Variants of a minibinder against a Variovorax Omp19 domain protein

The target is the alkaline proteinase inhibitor/outer membrane lipoprotein Omp19 domain-containing protein from Variovorax.

Target sequence: MTRSLWRAAACAGALATAMATGPAAAQAGEGLEGDWKARLTIKSGRQFDADLQLQATGGTWRTILQSTGDACIGIPTPMQWRRLDSGDYELHFQGSKALTGCRDNVITFQRIDATTLKGRSDAGVEIVLTRR

Starting binder sequence: SEEERKAKEFIEDYGDGVREIFEEDEEELKDPKGDKAEIVRKAMRKLEALFEESMKKLEESKDFSPKMKEKIREELEKLYKYKMIALKEELAQ

Folding the sequences together gives this model.
Amino acid sequence: MTRSLWRAAACAGALATAMATGPAAAQAGEGLEGDWKARLTIKSGRQFDADLQLQATGGTWRTILQSTGDACIGIPTPMQWRRLDSGDYELHFQGSKALTGCRDNVITFQRIDATTLKGRSDAGVEIVLTRR
Amino acid sequence: SEEERKAKEFIEDYGDGVREIFEEDEEELKDPKGDKAEIVRKAMRKLEALFEESMKKLEESKDFSPKMKEKIREELEKLYKYKMIALKEELAQ
Repeated sequence: MTRSLWRAAACAGALATAMATGPAAAQAGEGLEGDWKARLTIKSGRQFDADLQLQATGGTWRTILQSTGDACIGIPTPMQWRRLDSGDYELHFQGSKALTGCRDNVITFQRIDATTLKGRSDAGVEIVLTRR
Repeated sequence: SEEERKAKEFIEDYGDGVREIFEEDEEELKDPKGDKAEIVRKAMRKLEALFEESMKKLEESKDFSPKMKEKIREELEKLYKYKMIALKEELAQ
């Protein structure tokens, strides 16, 4: 029982939570393919890092250097992404595909510049994605 | 299904054991006099032992079809692999 609450928070944290520059001459960072680093900031101001690797058909998310007992944190989590009509990007972190009992999360990211996206989870976690 | 419910419970029981190992590791690392490398290596040994015990229980279980056992094994192996990576990263610090 108590562990289910911790798993829910940790899954949200991982998804808060927990795609590359294509041909650079086209549009500045229109595609998200490539390697990204993530910086997550929770309400307390505490920060966490993660790796995000994106391809045309999806991607993988993993929190870095987080020694936690939460089973849903620190494993590679499949994800999908799409560009919205608004010009923002919807990232779907598929925790349920990483491990039984983990949750999915969907977060909208706004492009800030060619190398930077910014989003916020429903739990209030700020996420900044920066191309590596 | 009942098989799917039992599979979820099996995976979650393994995850609970992992949680206990990491909680103990975190607590022991608070001691500034502790041997940090030995503390982490102990957690690694416990994680390996838990994994081996859980795999044995899975293989001996009569609750699951062979297809379900393969699915459960894959999830346990994934969790073991990445939690072991996390401990190795901690040891390198």

All structures here are computed, so every effect on binding is a prediction and not a measurement.

The first variant changes the starting binder from F to S at position 22 and from K to Y at position 83. Predicted binding is greatly reduced. In the start, F22 on helix 1 lies against target loop residues S67, T68 and G69, while K83 on helix 3 hydrogen-bonds to the backbone of target T68, D70 and I73. Serine offers little packing surface, and tyrosine cannot reproduce lysine's compact, charged hydrogen-bond donor. Either loss could matter, but the variant has no reliable bound model to inspect.

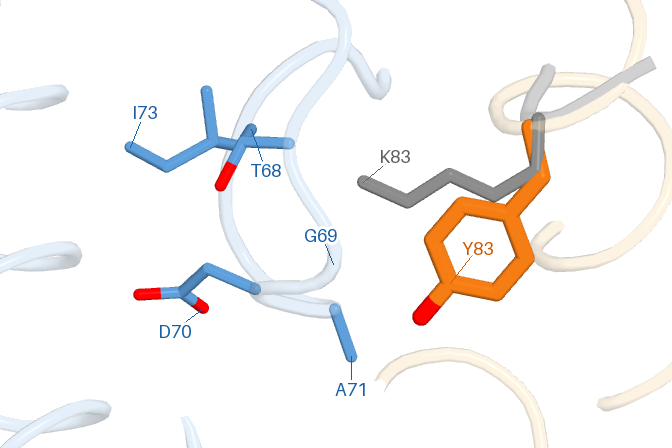
K to Y at binder position 83, overlaid on the earlier pose near target T68, D70 and I73, with the old side chain gray, the new one orange and target residues blue. Dashes in these pictures mark polar contacts in a single prediction; only those that persist from model to model count as bonds in the text.

Again from the start, E to R at position 75 is paired with E to Q at position 90. The pair is predicted to be strongly deleterious. Binder E75 rests on target L99 and T100 and hydrogen-bonds to T100, including its backbone, whereas binder E90 only grazes target S67. The variant cannot be placed with confidence. The richer contacts of position 75 make its charge reversal the likelier cause, though neither mutation is tested alone.

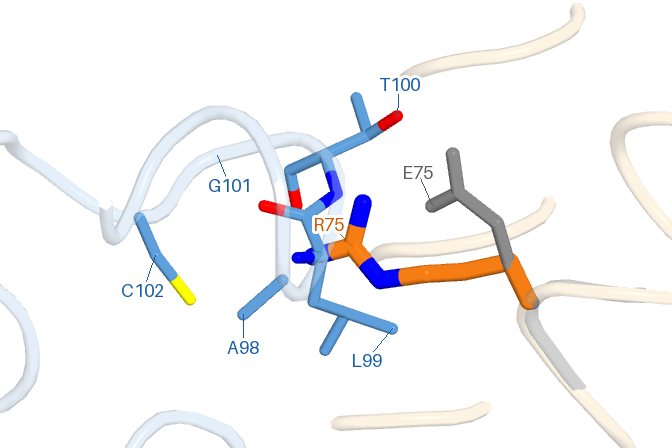
E to R at binder position 75, overlaid on the earlier pose beside target A98 through C102.

The next variant carries D to F at position 25 and E to Y at position 75. Predicted binding is improved, and this becomes the best design so far. Binder D25 has no stable contact, but F25 reaches target S67. Binder Y75 still covers target L99 and T100 without the glutamate's hydrogen bonds, so those bonds appear dispensable here. Elsewhere, binder E89 gains a hydrogen bond to the backbone of target L65, and binder I11 loses contact with target T100. Broad aromatic rings plausibly suit these loop surfaces, but the credit belongs to the pair.

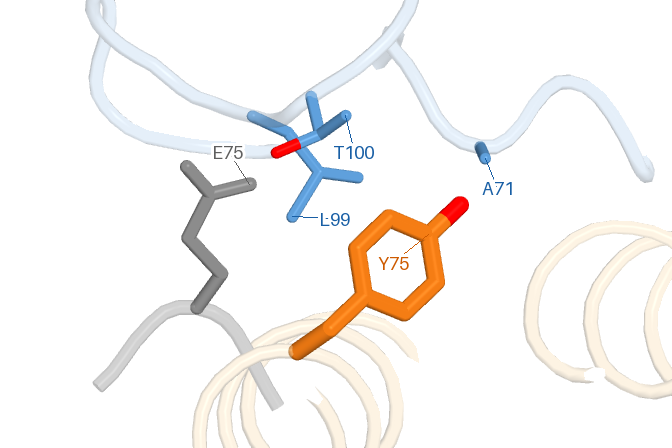
E to Y at binder position 75, with target A71, L99 and T100.

On this new background, K to N at position 83 sharply reduces predicted binding. No trustworthy pose emerges. Asparagine can donate hydrogen bonds, but it is shorter than lysine and uncharged, so it probably cannot engage the backbone of target T68, D70 and I73 in the same way. As a lone mutation, it shows that position 83 matters in its own right.

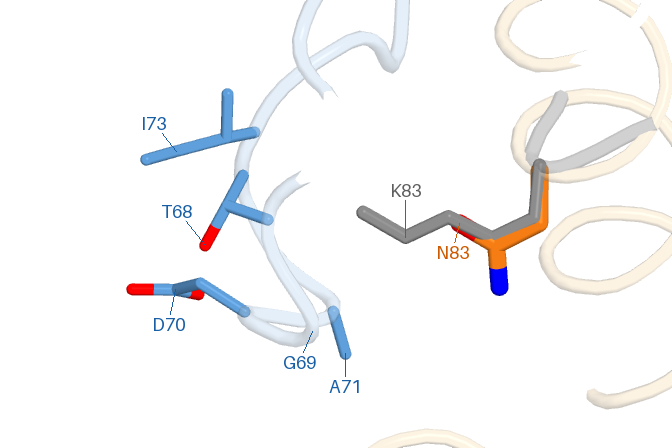
K to N at binder position 83, overlaid on the earlier pose near target T68, D70 and I73.

E to D at position 26 is predicted to be neutral, and E26 stays. The glutamate skims target S67, T68 and G69, while the shorter aspartate skims only S67. With the charge preserved and the contacts already faint, there seems little to lose.

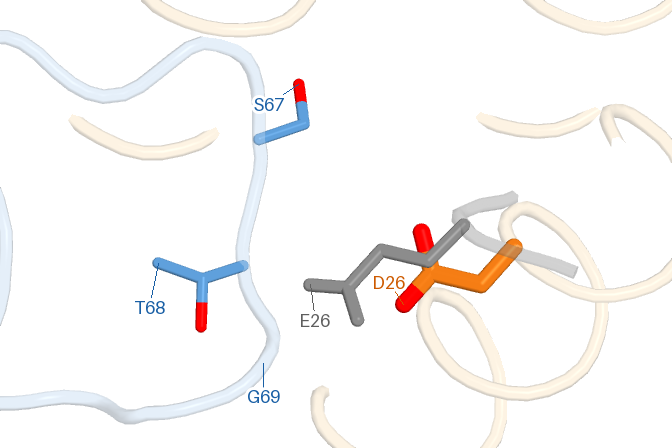
E to D at binder position 26, with target S67, T68 and G69.

With K to N at position 78, predicted binding is greatly reduced. Binder K78 hydrogen-bonds to the backbone of target A98 and lies along target L99. Lysine suits this double role because its amino group sits on a long hydrocarbon stem. Asparagine probably lacks the reach, although the variant's placement is too uncertain to confirm that.

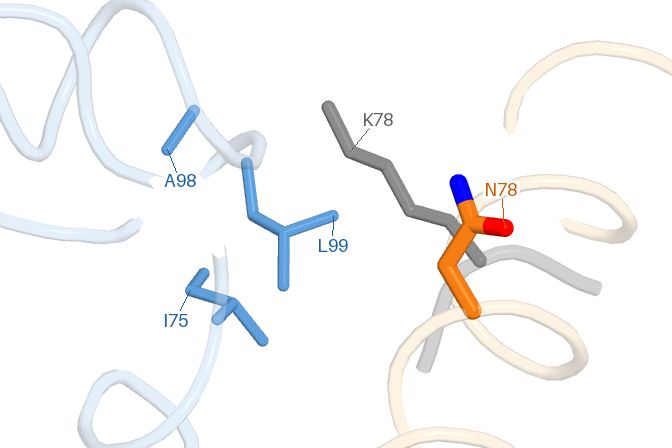
K to N at binder position 78, with target I75, A98 and L99.

Another variant combines I to R at position 11 with R to K at position 19. It is predicted to be beneficial, and both mutations are carried forward. Binder I11 has no persistent contact in the preceding design, whereas the longer R11 reaches target T100. Binder K19 settles against target G69, which R19 only brushes. Closer packing at these sites may outweigh the loss of the hydrogen bond from binder E89 to target L65.

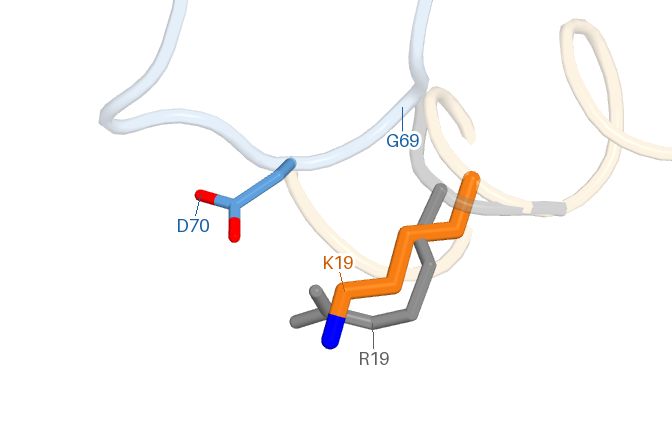
R to K at binder position 19, with target G69 and D70.

K to R at position 83 is predicted to be strongly deleterious. Arginine keeps the positive charge and the hydrogen bonds to the backbone of target T68, D70 and I73, and the only contact lost is between binder F22 and target G69. The contacts do not explain so large an effect. Perhaps the wide, flat guanidinium group fits the loop less well than lysine's small tip. A chemically conservative mutation can still be costly.

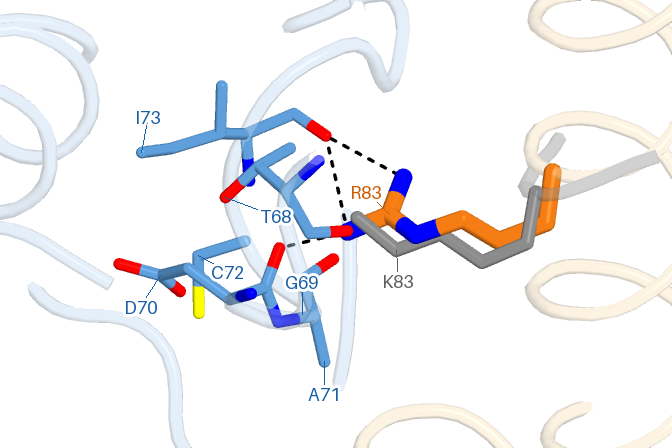
K to R at binder position 83, with target T68 through I73.

Changing R to S at position 11 reduces predicted binding. The short serine loses arginine's packing against target T100, and new packing and hydrogen bonding between binder E90 and target S67 do not make up for it. This suggests that reach is useful at position 11, where arginine remains.

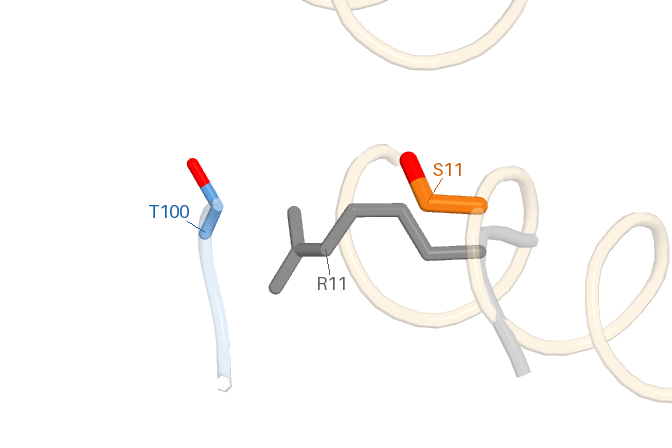
R to S at binder position 11, with target T100.

Next come E to D at position 59 and I to Q at position 85. Together they greatly reduce predicted binding. Position 59, on helix 2, has no lasting target contact with either residue, and Q85 loses only the isoleucine's glancing contact with target R62. The interface offers little explanation. The binder's own fold may suffer, since aspartate favors helices less than glutamate does and glutamine replaces a hydrophobic side chain.

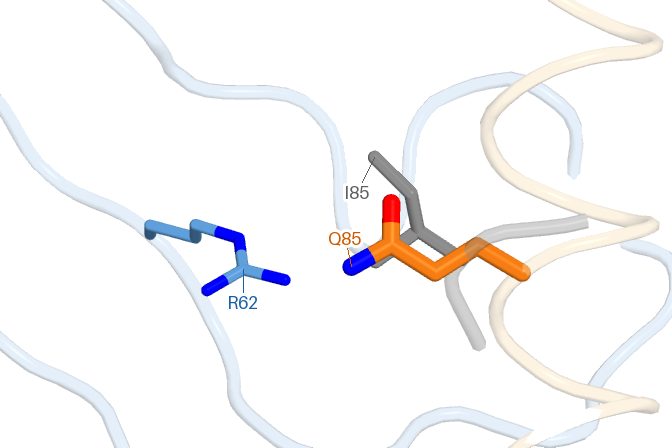
I to Q at binder position 85, with target R62.

E to L at position 90 improves predicted binding and joins the best design so far. Binder E90 rests against target Q66, whereas L90 sits against target L65 and S67. A nonpolar side chain is probably a better neighbor for the target's leucine than a carboxylate, which is costly to shield from water. In addition, binder E26 gains a hydrogen bond to target S67, and binder K83 gains packing against target G69.

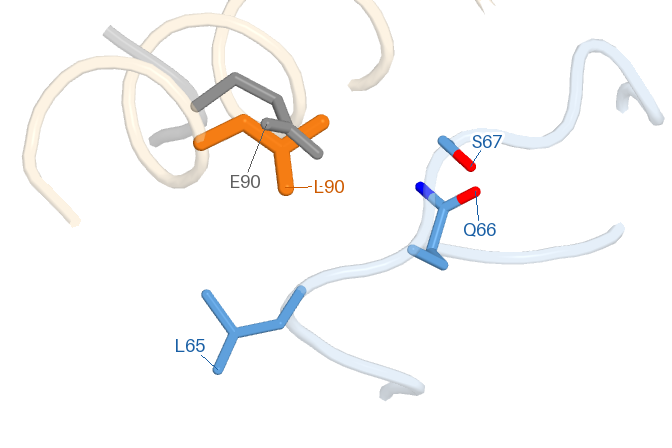
E to L at binder position 90, with target L65, Q66 and S67.

When F to Q at position 22 accompanies L to G at position 90, predicted binding is sharply reduced. Binder F22 spans target S67, T68 and G69, but Q22 holds only T68. Binder G90 gives up target L65 and S67 for a faint touch on Q66, and binder K83 no longer presses against target G69. Both mutations remove nonpolar surface, and glycine may also loosen the helix, so their shares cannot be separated.

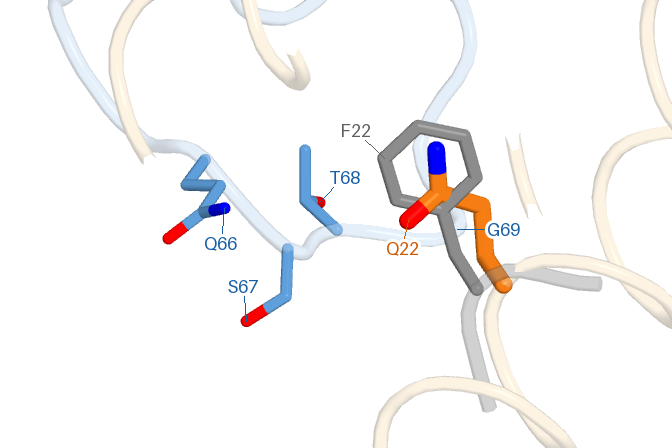
F to Q at binder position 22, with target Q66 through G69.

R to E at position 41 with A to Q at position 86 is predicted to be highly deleterious. Position 41 makes no stable target contact before or after. Binder A86 lightly meets target Q66, while Q86 hydrogen-bonds to the backbone of target I73. Meanwhile, target S67 loses its packing with binder F22 and its hydrogen bond with binder E26. The larger glutamine may displace the loop, though the charge reversal could also contribute. A new hydrogen bond has to be weighed against what is lost around it.

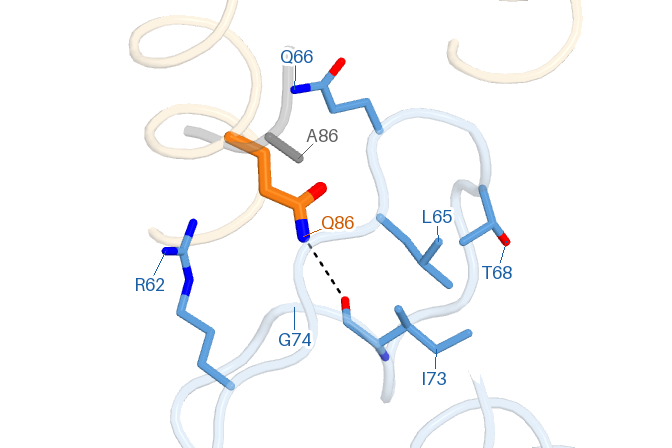
A to Q at binder position 86, with target residues including Q66, T68 and I73.

After V to I at position 18, predicted binding is essentially unchanged. The extra carbon turns a marginal contact with target G69 into packing, apparently too small a gain to matter. The best design so far keeps V18.

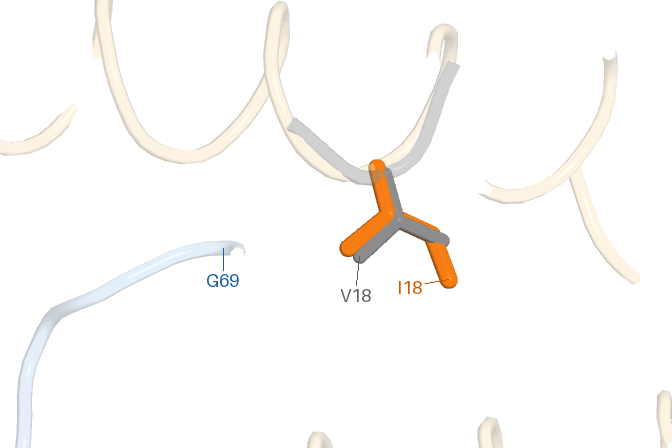
V to I at binder position 18, with target G69.

A variant with R to L at position 11 and K to A at position 83 has greatly reduced predicted binding. It yields no dependable bound structure. Leucine may miss arginine's contact with target T100, and alanine's side chain cannot hydrogen-bond to the backbone of target T68, D70 or I73. The earlier single mutations suggest that position 83 accounts for more of the loss.

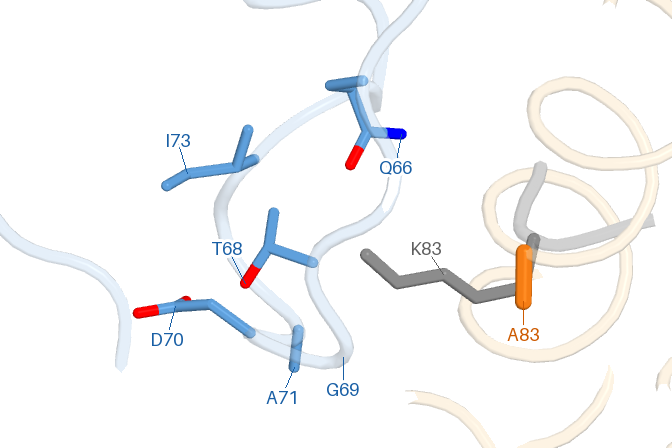
K to A at binder position 83, overlaid on the earlier pose near target T68, D70 and I73.

V to K at position 18 and F to A at position 25 are together predicted to be strongly deleterious. Binder K18 goes beyond valine's light contact, hydrogen-bonding to the backbone of target G69 and lying against A71. However, binder A25 cannot reach target S67, which also loses its packing with binder F22 and its hydrogen bond with binder E26. Binder K83 gains contact with target A71 but loses its bond to the T68 backbone. The loop appears to sit differently, and either mutation could be responsible.

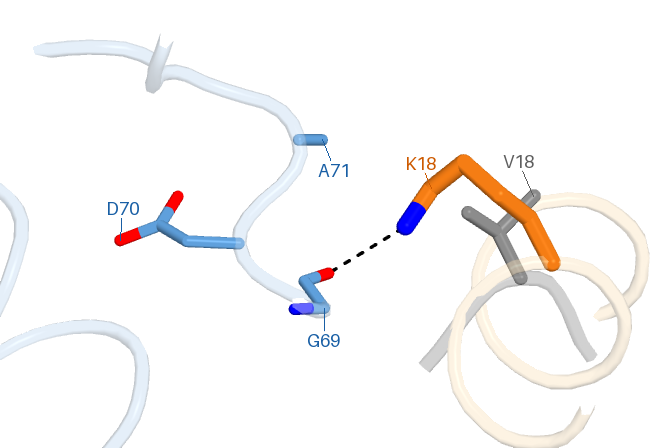
V to K at binder position 18, with target G69, D70 and A71.

E to Y at position 89 greatly reduces predicted binding. Binder E89 forms a salt bridge with target R62, which the uncharged tyrosine exchanges for packing against target L65. Binder F25 and L90 also lose their packing with target S67, and binder E26 its hydrogen bond there. The charge pair may help hold this part of the interface in register, or the bulky ring may push it out.

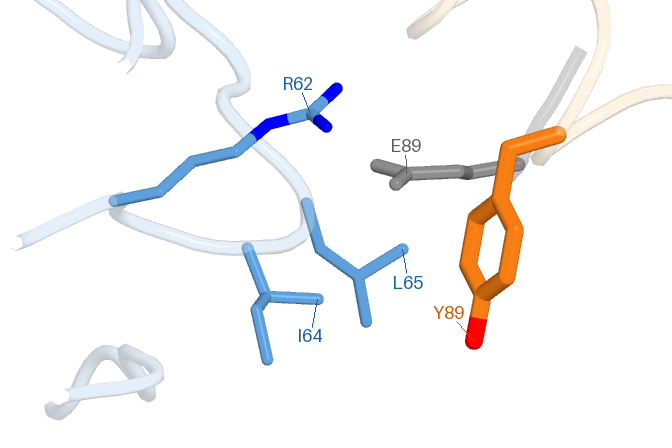
E to Y at binder position 89, with target R62, I64 and L65.

The best design overall carries I to R at position 11, R to K at position 19, D to F at position 25, E to Y at position 75 and E to L at position 90. Its predicted binding is greatly improved over the start, and its interface is modeled with confidence.

Final binder sequence: SEEERKAKEFREDYGDGVKEIFEEFEEELKDPKGDKAEIVRKAMRKLEALFEESMKKLEESKDFSPKMKEKIREYLEKLYKYKMIALKELLAQ

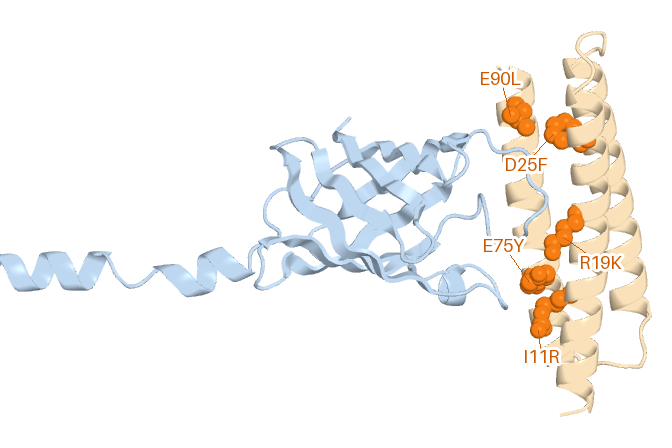
The final complex, with the target pale blue, the binder pale orange and side chains that differ from the start as orange spheres.

The predictions favor a binder whose helices 1 and 3 hold the target loop from L65 to P76 and the patch from A98 to T100. Its polar anchors are K83 against the loop backbone, K78 against the backbone of target A98, and E89 opposite target R62. Position 83 appears to need lysine specifically, as even arginine fares poorly.

Around these anchors, the predictions favor large packing side chains: phenylalanines at binder positions 22 and 25 and leucine at 90 around target S67, with tyrosine at 75 and a long arginine at 11 by target T100. The evidence for positions 22, 25 and 75 comes only from paired mutations. Binder K19 and E26 add loop contacts, as do L79 and Y82, which are never varied, and positions 18 and 26 tolerate the conservative mutations tried. The changes to avoid are shortening the anchoring lysines, removing the salt bridge, shrinking the packing residues, and adding a contact at the expense of those around target S67.